# Mutating a minibinder against a cadherin-like beta sandwich domain

The starting design is an 83-residue helical minibinder, modelled with its second and third helices against the strands and loops of a cadherin-like beta sandwich domain-containing protein from Bacteroidota. All structures and binding effects described here are computer predictions, not laboratory measurements.

Target: MYKIKSRLIMGGLLIATLSCSVSGCKKDQPNEQPEQTRSSQKDILTFEFFKADNSNLTADYNTLQTGNTIAATLPSGTNLSALKAAFTVSKNAVVLVNGQLQTSQVSVNNFTQPVIYTVKAEDGSTKNYTVTITTR

Starting design: SKEAILKLLEEFQRQNKDYSSQVRRNVARIKEILEANDLDDEQVRQAIKRKVRNLINYYRRKDEKKYKKDIEILEKILEVLSQ

Modelled complex:
Amino acid sequence: MYKIKSRLIMGGLLIATLSCSVSGCKKDQPNEQPEQTRSSQKDILTFEFFKADNSNLTADYNTLQTGNTIAATLPSGTNLSALKAAFTVSKNAVVLVNGQLQTSQVSVNNFTQPVIYTVKAEDGSTKNYTVTITTR
Amino acid sequence: SKEAILKLLEEFQRQNKDYSSQVRRNVARIKEILEANDLDDEQVRQAIKRKVRNLINYYRRKDEKKYKKDIEILEKILEVLSQ
């Protein structure tokens, strides 16, 4: 057996040392709780447009979310073609628009038509949110 | 805790005050976030706190004296989220 020892990285089976009651091996082990499963959380928690991020805005604007629809009305005459959205999402989720990774307060999108924000959870599941910004 | 926040939100709703459709949707959204997310997540707590602060500010601008009890309930929610 021992002839393959340097290639034998079966650390999981060396957990048998726990059953051997070896005095040193016990406390070097990770917490007995199993690693949590990957989260399926893929929520958009906040979605806003800040004047600090967008030189064409004179105020900050919130949105209202109903189901998978996110909407706001900005002042008449506002240029919607290149806005930076500020958003937060569920922990470790990522956000995509047209397959492009989005960075909050940095990524620019054209909101003259509805924009689909895809949120991808830790477990790889996705959810689409339709962001519709109008002027009035 | 989540249960404490939900109880306070339900108390806020039961007061049968001037609820615009926008206020109702904002409360419903907060409940959705609580149901779908883990309050151990700091971003979740901060998102809920921001939404609750927006409601507090809305009522303060409208009539702080008239909506004093509503503001107090919303402030209790902020206290729970800060623990």
């Amino acid at each position: 057996m021992y002839k393959i020892k340097s290639r034998l990285i079966m650390g999981g089976l060396l957990i048998a040392t726990l059953s051997c009651s070896v005095s040193g091996c016990k406390k070097d082990q990770p917490n007995e709780q199993p690693e949590q499963t990957r989260s399926s959380q893929k929520d958009i928690l906040t979605f806003e447009f800040f004047k600090a991020d967008n030189s064409n805005l004179t105020a900050d604007y919130n949105t209202l979310q109903t189901g998978n629809t996110i909407a706001a009305t900005l002042p008449s005459g506002t240029n919607l073609s290149a806005l930076k959205a500020a958003f937060t999402v569920s922990k470790n989720a990522v956000v995509l628009v047209n397959g492009q990774l989005q960075t909050s307060q940095v990524s620019v999108n054209n909101f003259t038509q509805p924009v689909i924000y895809t949120v991808k959870a830790e477990d790889g599941s996705t959810k689409n949110y339709t962001v519709t910004i109008t002027t009035r | 805790s989540k249960e404490a926040i939900l109880k306070l939100l339900e108390e806020f709703q039961r007061q049968n005050k001037d609820y615009s459709s926008q206020v109702r949707r904002n409360v419903a959204r907060i409940k959705e976030i609580l149901e779908a997310n883990d309050l151990d997540d700091e971003q979740v707590r901060q998102a809920i706190k921001r939404k609750v602060r927006n409601l507090i500010n809305y009522y303060r601008r409208k009539d702080e004296k008239k909506y004093k009890k509503d503001i107090e309930i919303l402030e209790k929610i902020l206290e729970v989220l800060s623990q």

On the binder's second helix, Arg25 rests against target Leu64, while Arg29 forms a salt bridge with target Asp43 and hydrogen bonds with target Gln65 and the Ile44 backbone. Binder Ile33, Val44 and Ala47 gather around target Leu45, and binder Arg50 pairs with target Glu48.

Each mutant is compared with the parent sequence, meaning the best design so far. Mutations always refer to the binder.

## Aspartate 41 to asparagine, glutamine 43 to methionine

This double mutant is predicted to bind far less tightly than the parent sequence. Asp41, in a loop, had hydrogen bonded to the target's Lys91 backbone, while Gln43, on the third helix, only grazed target Leu45, Thr88 and Val89. The mutant cannot be placed reliably, and neither mutation can be blamed alone.

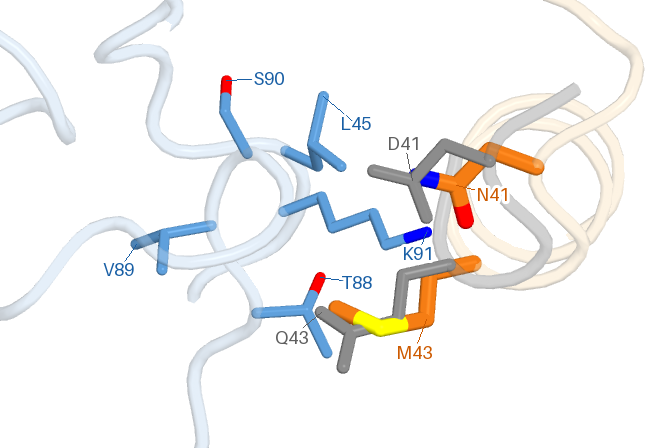
Aspartate 41 to asparagine and glutamine 43 to methionine near target Leu45, Val89 and Lys91, with old side chains gray, new ones orange and target residues blue. Each close-up shows one of several predicted models, with close polar atoms joined by dashes; the description keeps to bonds found in a majority of the models.

## Arginine 29 to methionine

The computed verdict on arginine 29 to methionine is sharply reduced binding. No dependable pose emerges. Methionine cannot reproduce arginine's salt bridge to target Asp43 or its hydrogen bonds to Ile44 and Gln65, which suggests that the starting design relies on these polar links.

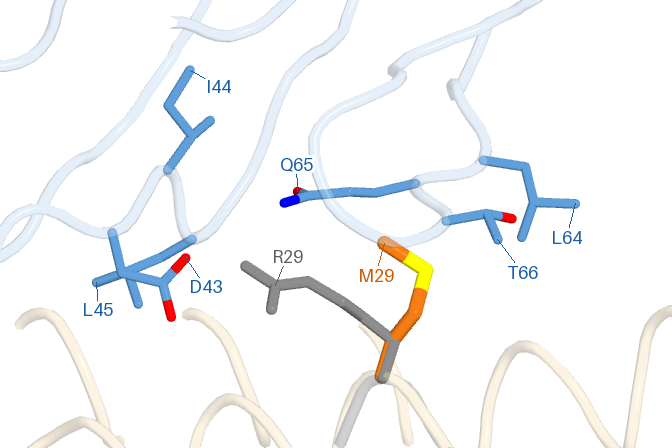
Arginine 29 to methionine, laid onto the earlier pose, near target Asp43, Ile44 and Gln65.

## Asparagine 37 to glutamate, aspartate 41 to glutamate

Think of this pair as a large downgrade to predicted binding. Asn37, in the loop, had hydrogen bonded to target Asp43 and Ser90, and Asp41 to the target's Lys91 backbone. Glu37 might be repelled by target Asp43, but the pose is uncertain and the mutations are not separated.

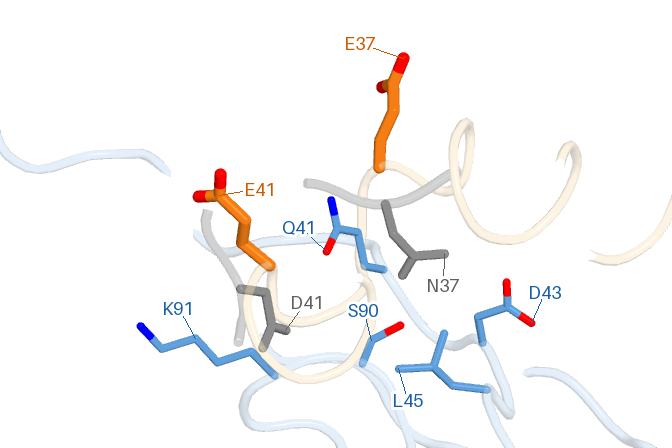
Glutamates replacing asparagine 37 and aspartate 41, laid onto the earlier pose, near target Asp43, Ser90 and Lys91.

## Arginine 25 to asparagine

Here arginine 25 becomes asparagine, and modelled binding is diminished. Both side chains touch target Leu64. Short, polar asparagine probably covers that leucine less well than arginine's long hydrocarbon stem.

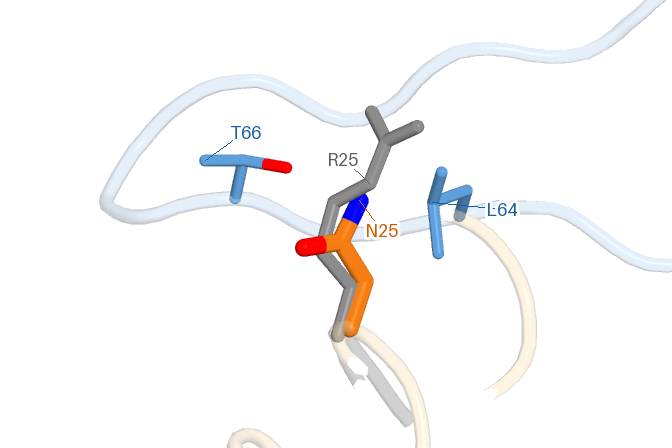
Arginine 25 to asparagine beside target Leu64 and Thr66.

## Asparagine 26 to serine, glutamine 43 to asparagine

This mutant is predicted to bind far more tightly than the parent sequence. Position 26, on the second helix, gives up a faint contact with target Leu64. Asn43 hydrogen bonds to the target's Val89 backbone, which glutamine merely brushed. The shorter amide may fit that strand better, although Ser26 could also contribute. Both mutations are carried forward.

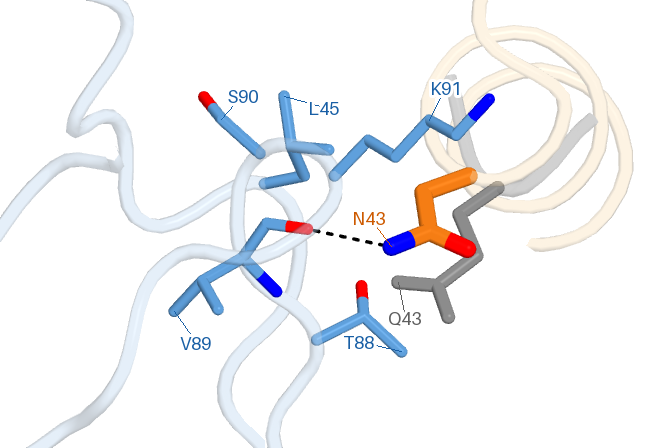
Glutamine 43 to asparagine near target Thr88, Val89 and Lys91.

## Alanine 28 to asparagine, asparagine 37 to arginine

The computed verdict on this pair is greatly reduced binding. Ala28, on the second helix, had no lasting target contact, while Asn37 hydrogen bonded to target Asp43. Arginine might seem a natural partner for that aspartate, yet no reliable pose results. Asparagine, a poor helix former, could also be responsible at position 28.

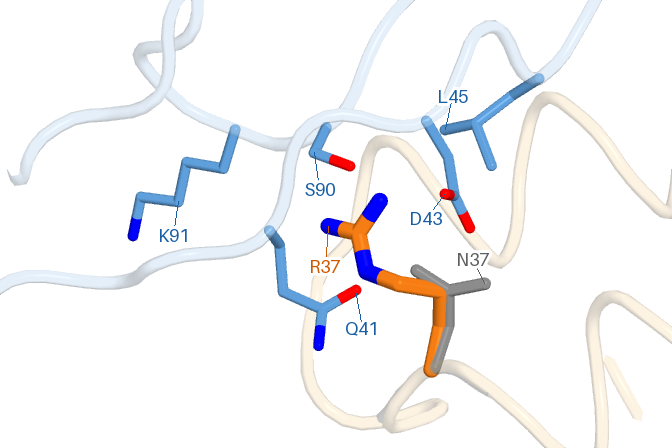
Asparagine 37 to arginine, laid onto the earlier pose, near target Asp43, Leu45 and Ser90.

## Arginine 25 to leucine, arginine 61 to aspartate

Think of these mutations as an upgrade to predicted binding. Leu25 keeps the contact with target Leu64, now pairing two nonpolar side chains. Position 61, on the third helix, has no steady target contact before or after. Leucine is the likelier cause, though the charge reversal may matter too. Both join the parent sequence.

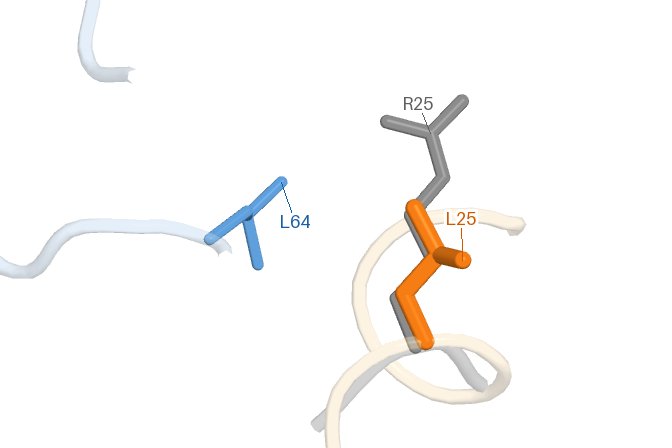
Arginine 25 to leucine beside target Leu64.

## Arginine 29 to asparagine, aspartate 41 to tyrosine

With these two mutations, modelled binding is essentially unaffected. Asn29 still touches target Gln65 but loses arginine's salt bridge and hydrogen bonds. Tyr41 lies against target Lys91 without the backbone hydrogen bond. New hydrogen bonds, from binder Asn37 to target Ser90 and binder Lys51 to target Gln65, may compensate. Arg29 is thus replaceable in this combination, but the parent sequence stays.

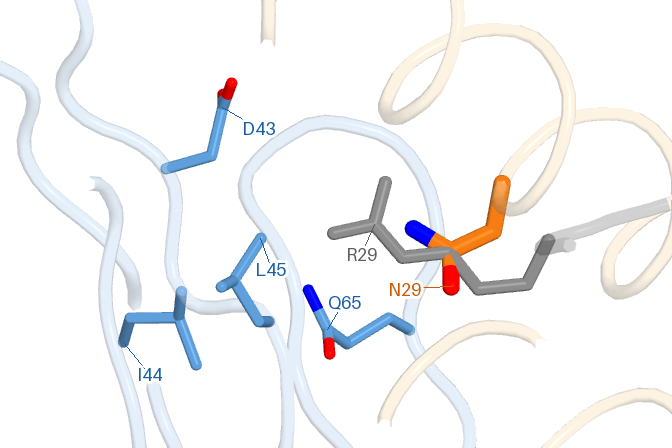
Arginine 29 to asparagine near target Asp43, Ile44 and Gln65.

## Glutamine 22 to methionine, valine 44 to isoleucine

This mutant is predicted to bind about as tightly as the parent sequence. Met22, on the second helix, still meets target Leu64, and Ile44, on the third, still meets target Leu45. The pose shifts, and binder Arg29, Asn37 and Asp41 lose hydrogen bonds, perhaps cancelling any gain from the greasier side chains. Neither mutation is kept.

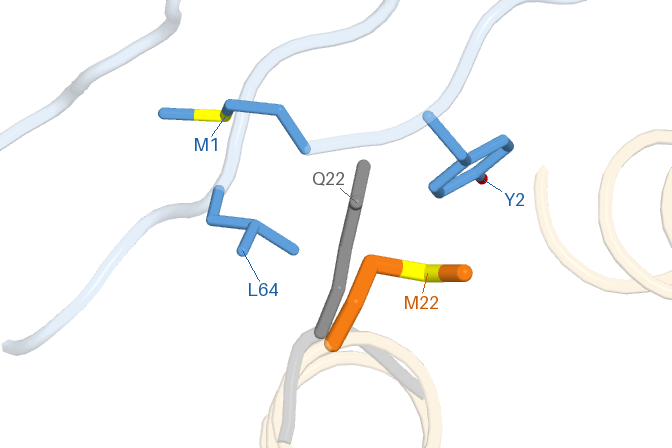
Glutamine 22 to methionine, with the old binder laid onto the new pose, near target Met1, Tyr2 and Leu64.

## Asparagine 37 to phenylalanine

The computed verdict on asparagine 37 to phenylalanine is improved binding. The hydrogen bond to target Asp43 gives way to a ring lying against Asp43 and Leu45. The binder shifts: its Arg29 loses the salt bridge, while its Gln22 reaches target Tyr61 and hydrogen bonds with Asn62. Covering Leu45 and making these new contacts plausibly outweigh the losses. Phe37 is carried forward.

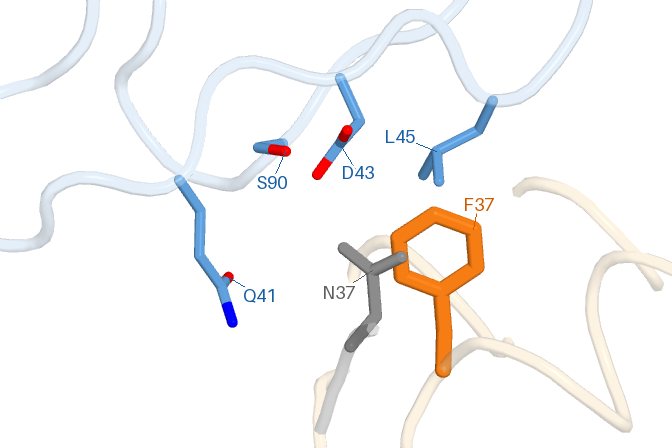
Asparagine 37 to phenylalanine near target Asp43 and Leu45.

## Phenylalanine 37 to arginine, alanine 47 to valine

Think of this pair as a severe downgrade to predicted binding. Phe37 and Ala47, on the third helix, both contacted target Leu45, and the mutant finds no trustworthy pose. Arginine may suit that nonpolar surface poorly, or branched valine may crowd it.

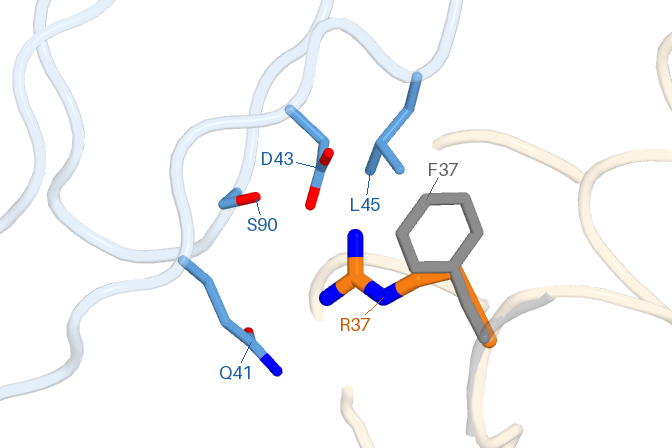
Phenylalanine 37 to arginine, laid onto the earlier pose, near target Asp43 and Leu45.

## Lysine 51 to leucine

Here lysine 51 becomes leucine, and modelled binding is greatly diminished. From the third helix, lysine touched target Thr46, formed a salt bridge with Glu48 and hydrogen bonded to Asn62. Leucine keeps only the Thr46 contact, and binder Gln22 also loses hydrogen bonds to target Asn62. New ones from binder Ser26 and Asn54 apparently cannot replace what the charged amine provides.

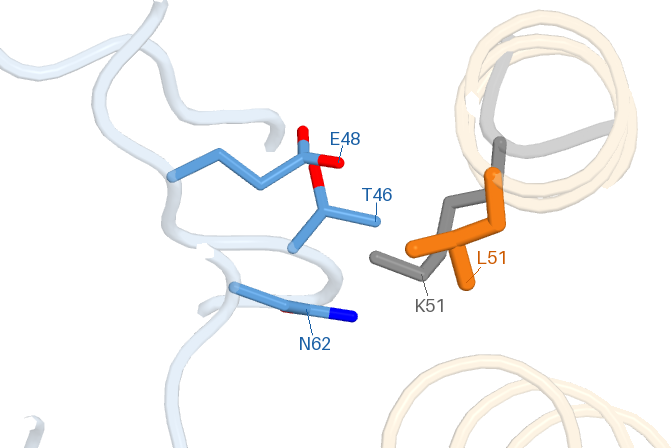
Lysine 51 to leucine near target Thr46, Glu48 and Asn62.

## Glutamine 13 to lysine, asparagine 54 to phenylalanine

This mutant is predicted to bind far less tightly than the parent sequence. Position 13, on the first helix, stays clear of the target. On the third helix, Asn54 only skimmed target Phe50, whereas Phe54 settles against target Asn62, Thr63 and Leu64. Binder Gln22 loses its contact with target Tyr61 and a hydrogen bond to Asn62. The ring may compete with Gln22 in this placement, but Lys13 cannot be ruled out.

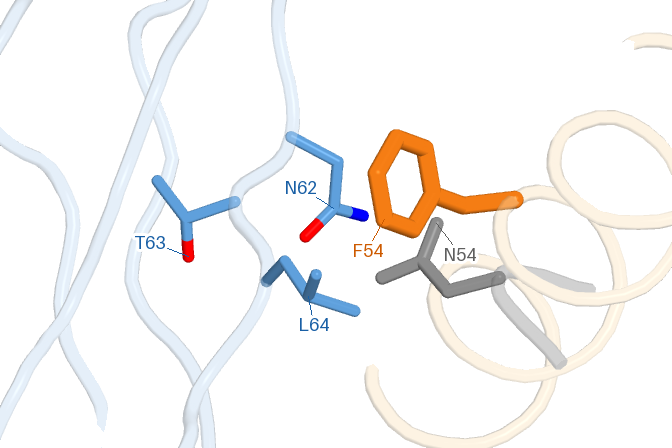
Asparagine 54 to phenylalanine, with the old binder laid onto the new pose, near target Asn62, Thr63 and Leu64.

## Asparagine 16 to alanine, arginine 50 to valine, asparagine 54 to phenylalanine, lysine 65 to glutamate

The computed verdict on this set is improved binding. Loop positions 16 and 65 make no steady target contact. Val50 rests on target Thr46, giving up arginine's contacts with Thr88 and Gln105. Phe54 now lies among target Glu48, Phe50, Asp60, Tyr61 and Asn62, and binder Asp61 gains a salt bridge with target Lys51. The smaller residue 50, one helical turn away, may let the ring reach this partly aromatic patch, though that is not tested separately. All four mutations are carried forward.

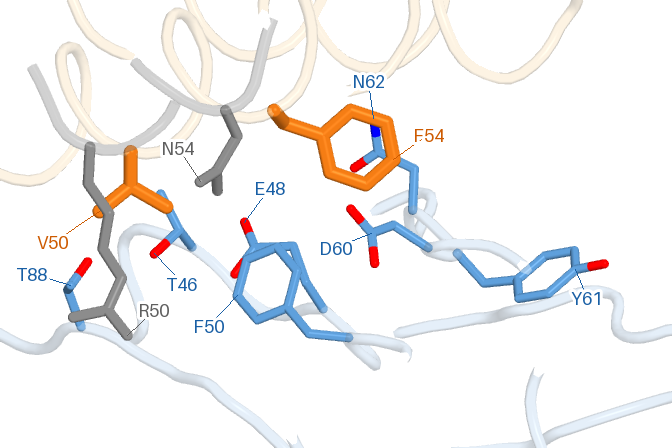
Arginine 50 to valine and asparagine 54 to phenylalanine near target Thr46, Glu48, Phe50 and Tyr61.

## Leucine 25 to glutamine, arginine 29 to tyrosine, alanine 47 to lysine, phenylalanine 54 to histidine

Think of this set as a large downgrade to predicted binding. It alters Leu25 against target Asn62 to Leu64, Arg29 at target Gln65 and the nearby backbone, Ala47 against target Leu45, and Phe54 beside target Phe50. Making nonpolar contacts polar is a plausible cause, but without a credible pose no mutation can be singled out.

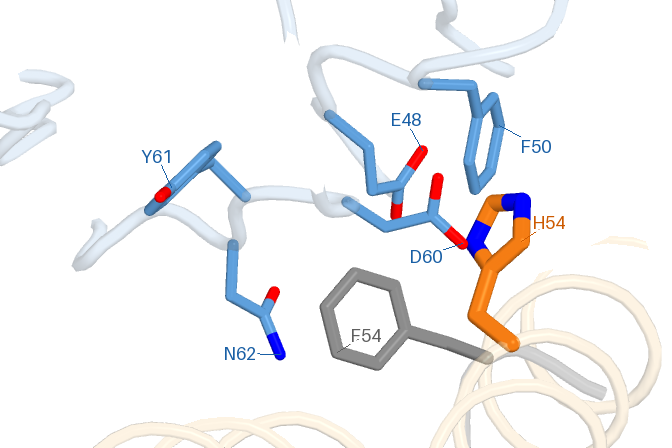
Phenylalanine 54 to histidine, laid onto the earlier pose, near target Glu48, Phe50 and Tyr61.

## Glutamine 22 to phenylalanine, serine 26 to arginine

With these two mutations, modelled binding is strongly diminished. Gln22 had touched target Tyr61 and hydrogen bonded with Asn62, whereas Phe22 hardly reaches Asn62. Arg26 keeps serine's hydrogen bond to that residue, but binder Leu25 loses contact with target Asn62 and Thr63. The bulkier pair may push the second helix off this loop.

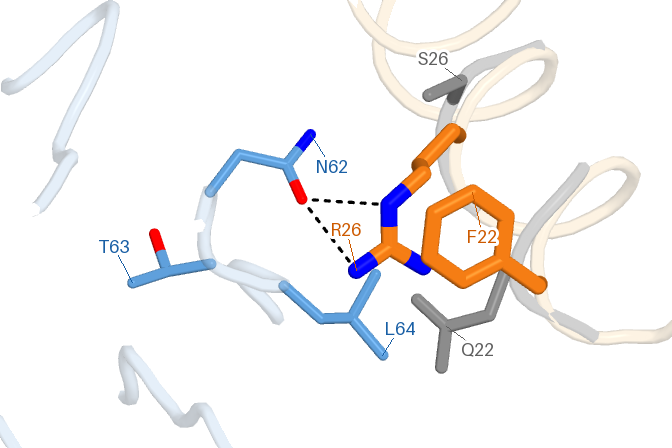
Glutamine 22 to phenylalanine and serine 26 to arginine, with the old binder laid onto the new pose, near target Asn62, Thr63 and Leu64.

## Phenylalanine 54 to asparagine

The phenylalanine 54 to asparagine mutant is predicted to bind far less tightly than the parent sequence. Of the ring's broad patch, asparagine retains only target Phe50. Binder Leu25 also loses target Thr63, and binder Ser26 its hydrogen bond to target Asn62. This single reversion shows that Phe54 matters in this background, probably by filling the patch and steadying nearby contacts.

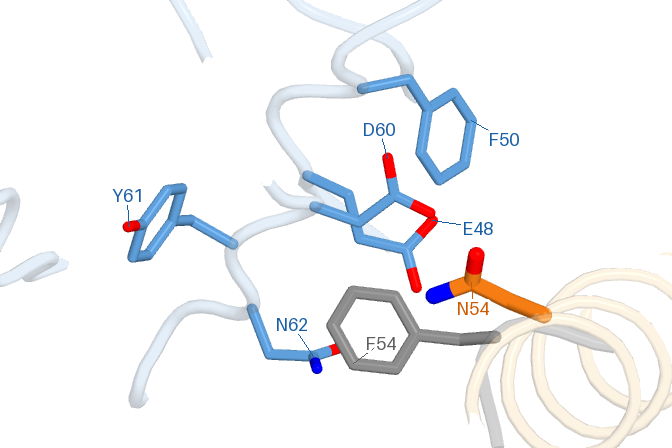
Phenylalanine 54 to asparagine near target Glu48, Phe50, Asp60, Tyr61 and Asn62.

## What this target wants from a binder

The best design is the mutant that introduced Ala16, Val50, Phe54 and Glu65, and it also carries Leu25, Ser26, Phe37, Asn43 and Asp61. Its interface is modelled with confidence, and it is predicted to bind far better than the starting design.

Best design: SKEAILKLLEEFQRQAKDYSSQVRLSVARIKEILEAFDLDDENVRQAIKVKVRFLINYYRDKDEEKYKKDIEILEKILEVLSQ

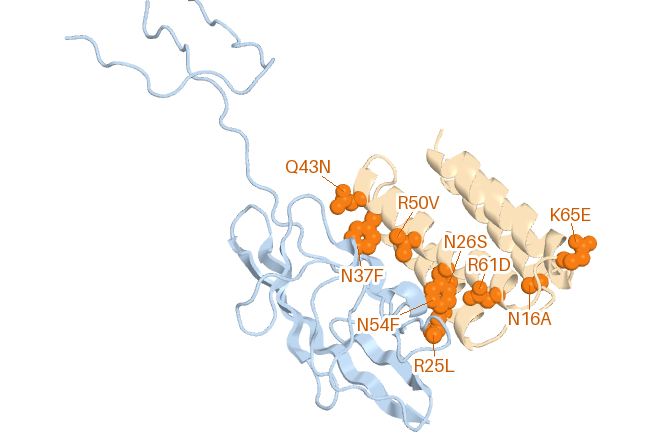
The whole final complex, with the target pale blue, the binder pale orange and side chains that differ from the start as orange spheres.

The predictions favor nonpolar cover at three sites: binder Phe37 and a small Ala47 at target Leu45, binder Leu25 at target Leu64, and binder Phe54 at target Phe50 and Tyr61. Single mutations support both phenylalanines, although Phe54 helps only in suitable company, here including Val50.

Between these sites, they favor polar side chains: binder Lys51 for target Glu48 and Asn62, binder Gln22 and Ser26 for target Asn62, and binder Asn43 for the target's Val89 backbone. Binder Arg29 suits target Gln65 and the Ile44 and Leu45 backbone, though asparagine is tolerated alongside Tyr41.

The predictions argue against a purely nonpolar residue at binder position 29 or 51 and against asparagine at 25 or 54. On weaker evidence, drawn from combined mutations, they also suggest avoiding charge at 37 and bulky residues at 22 and 26 together.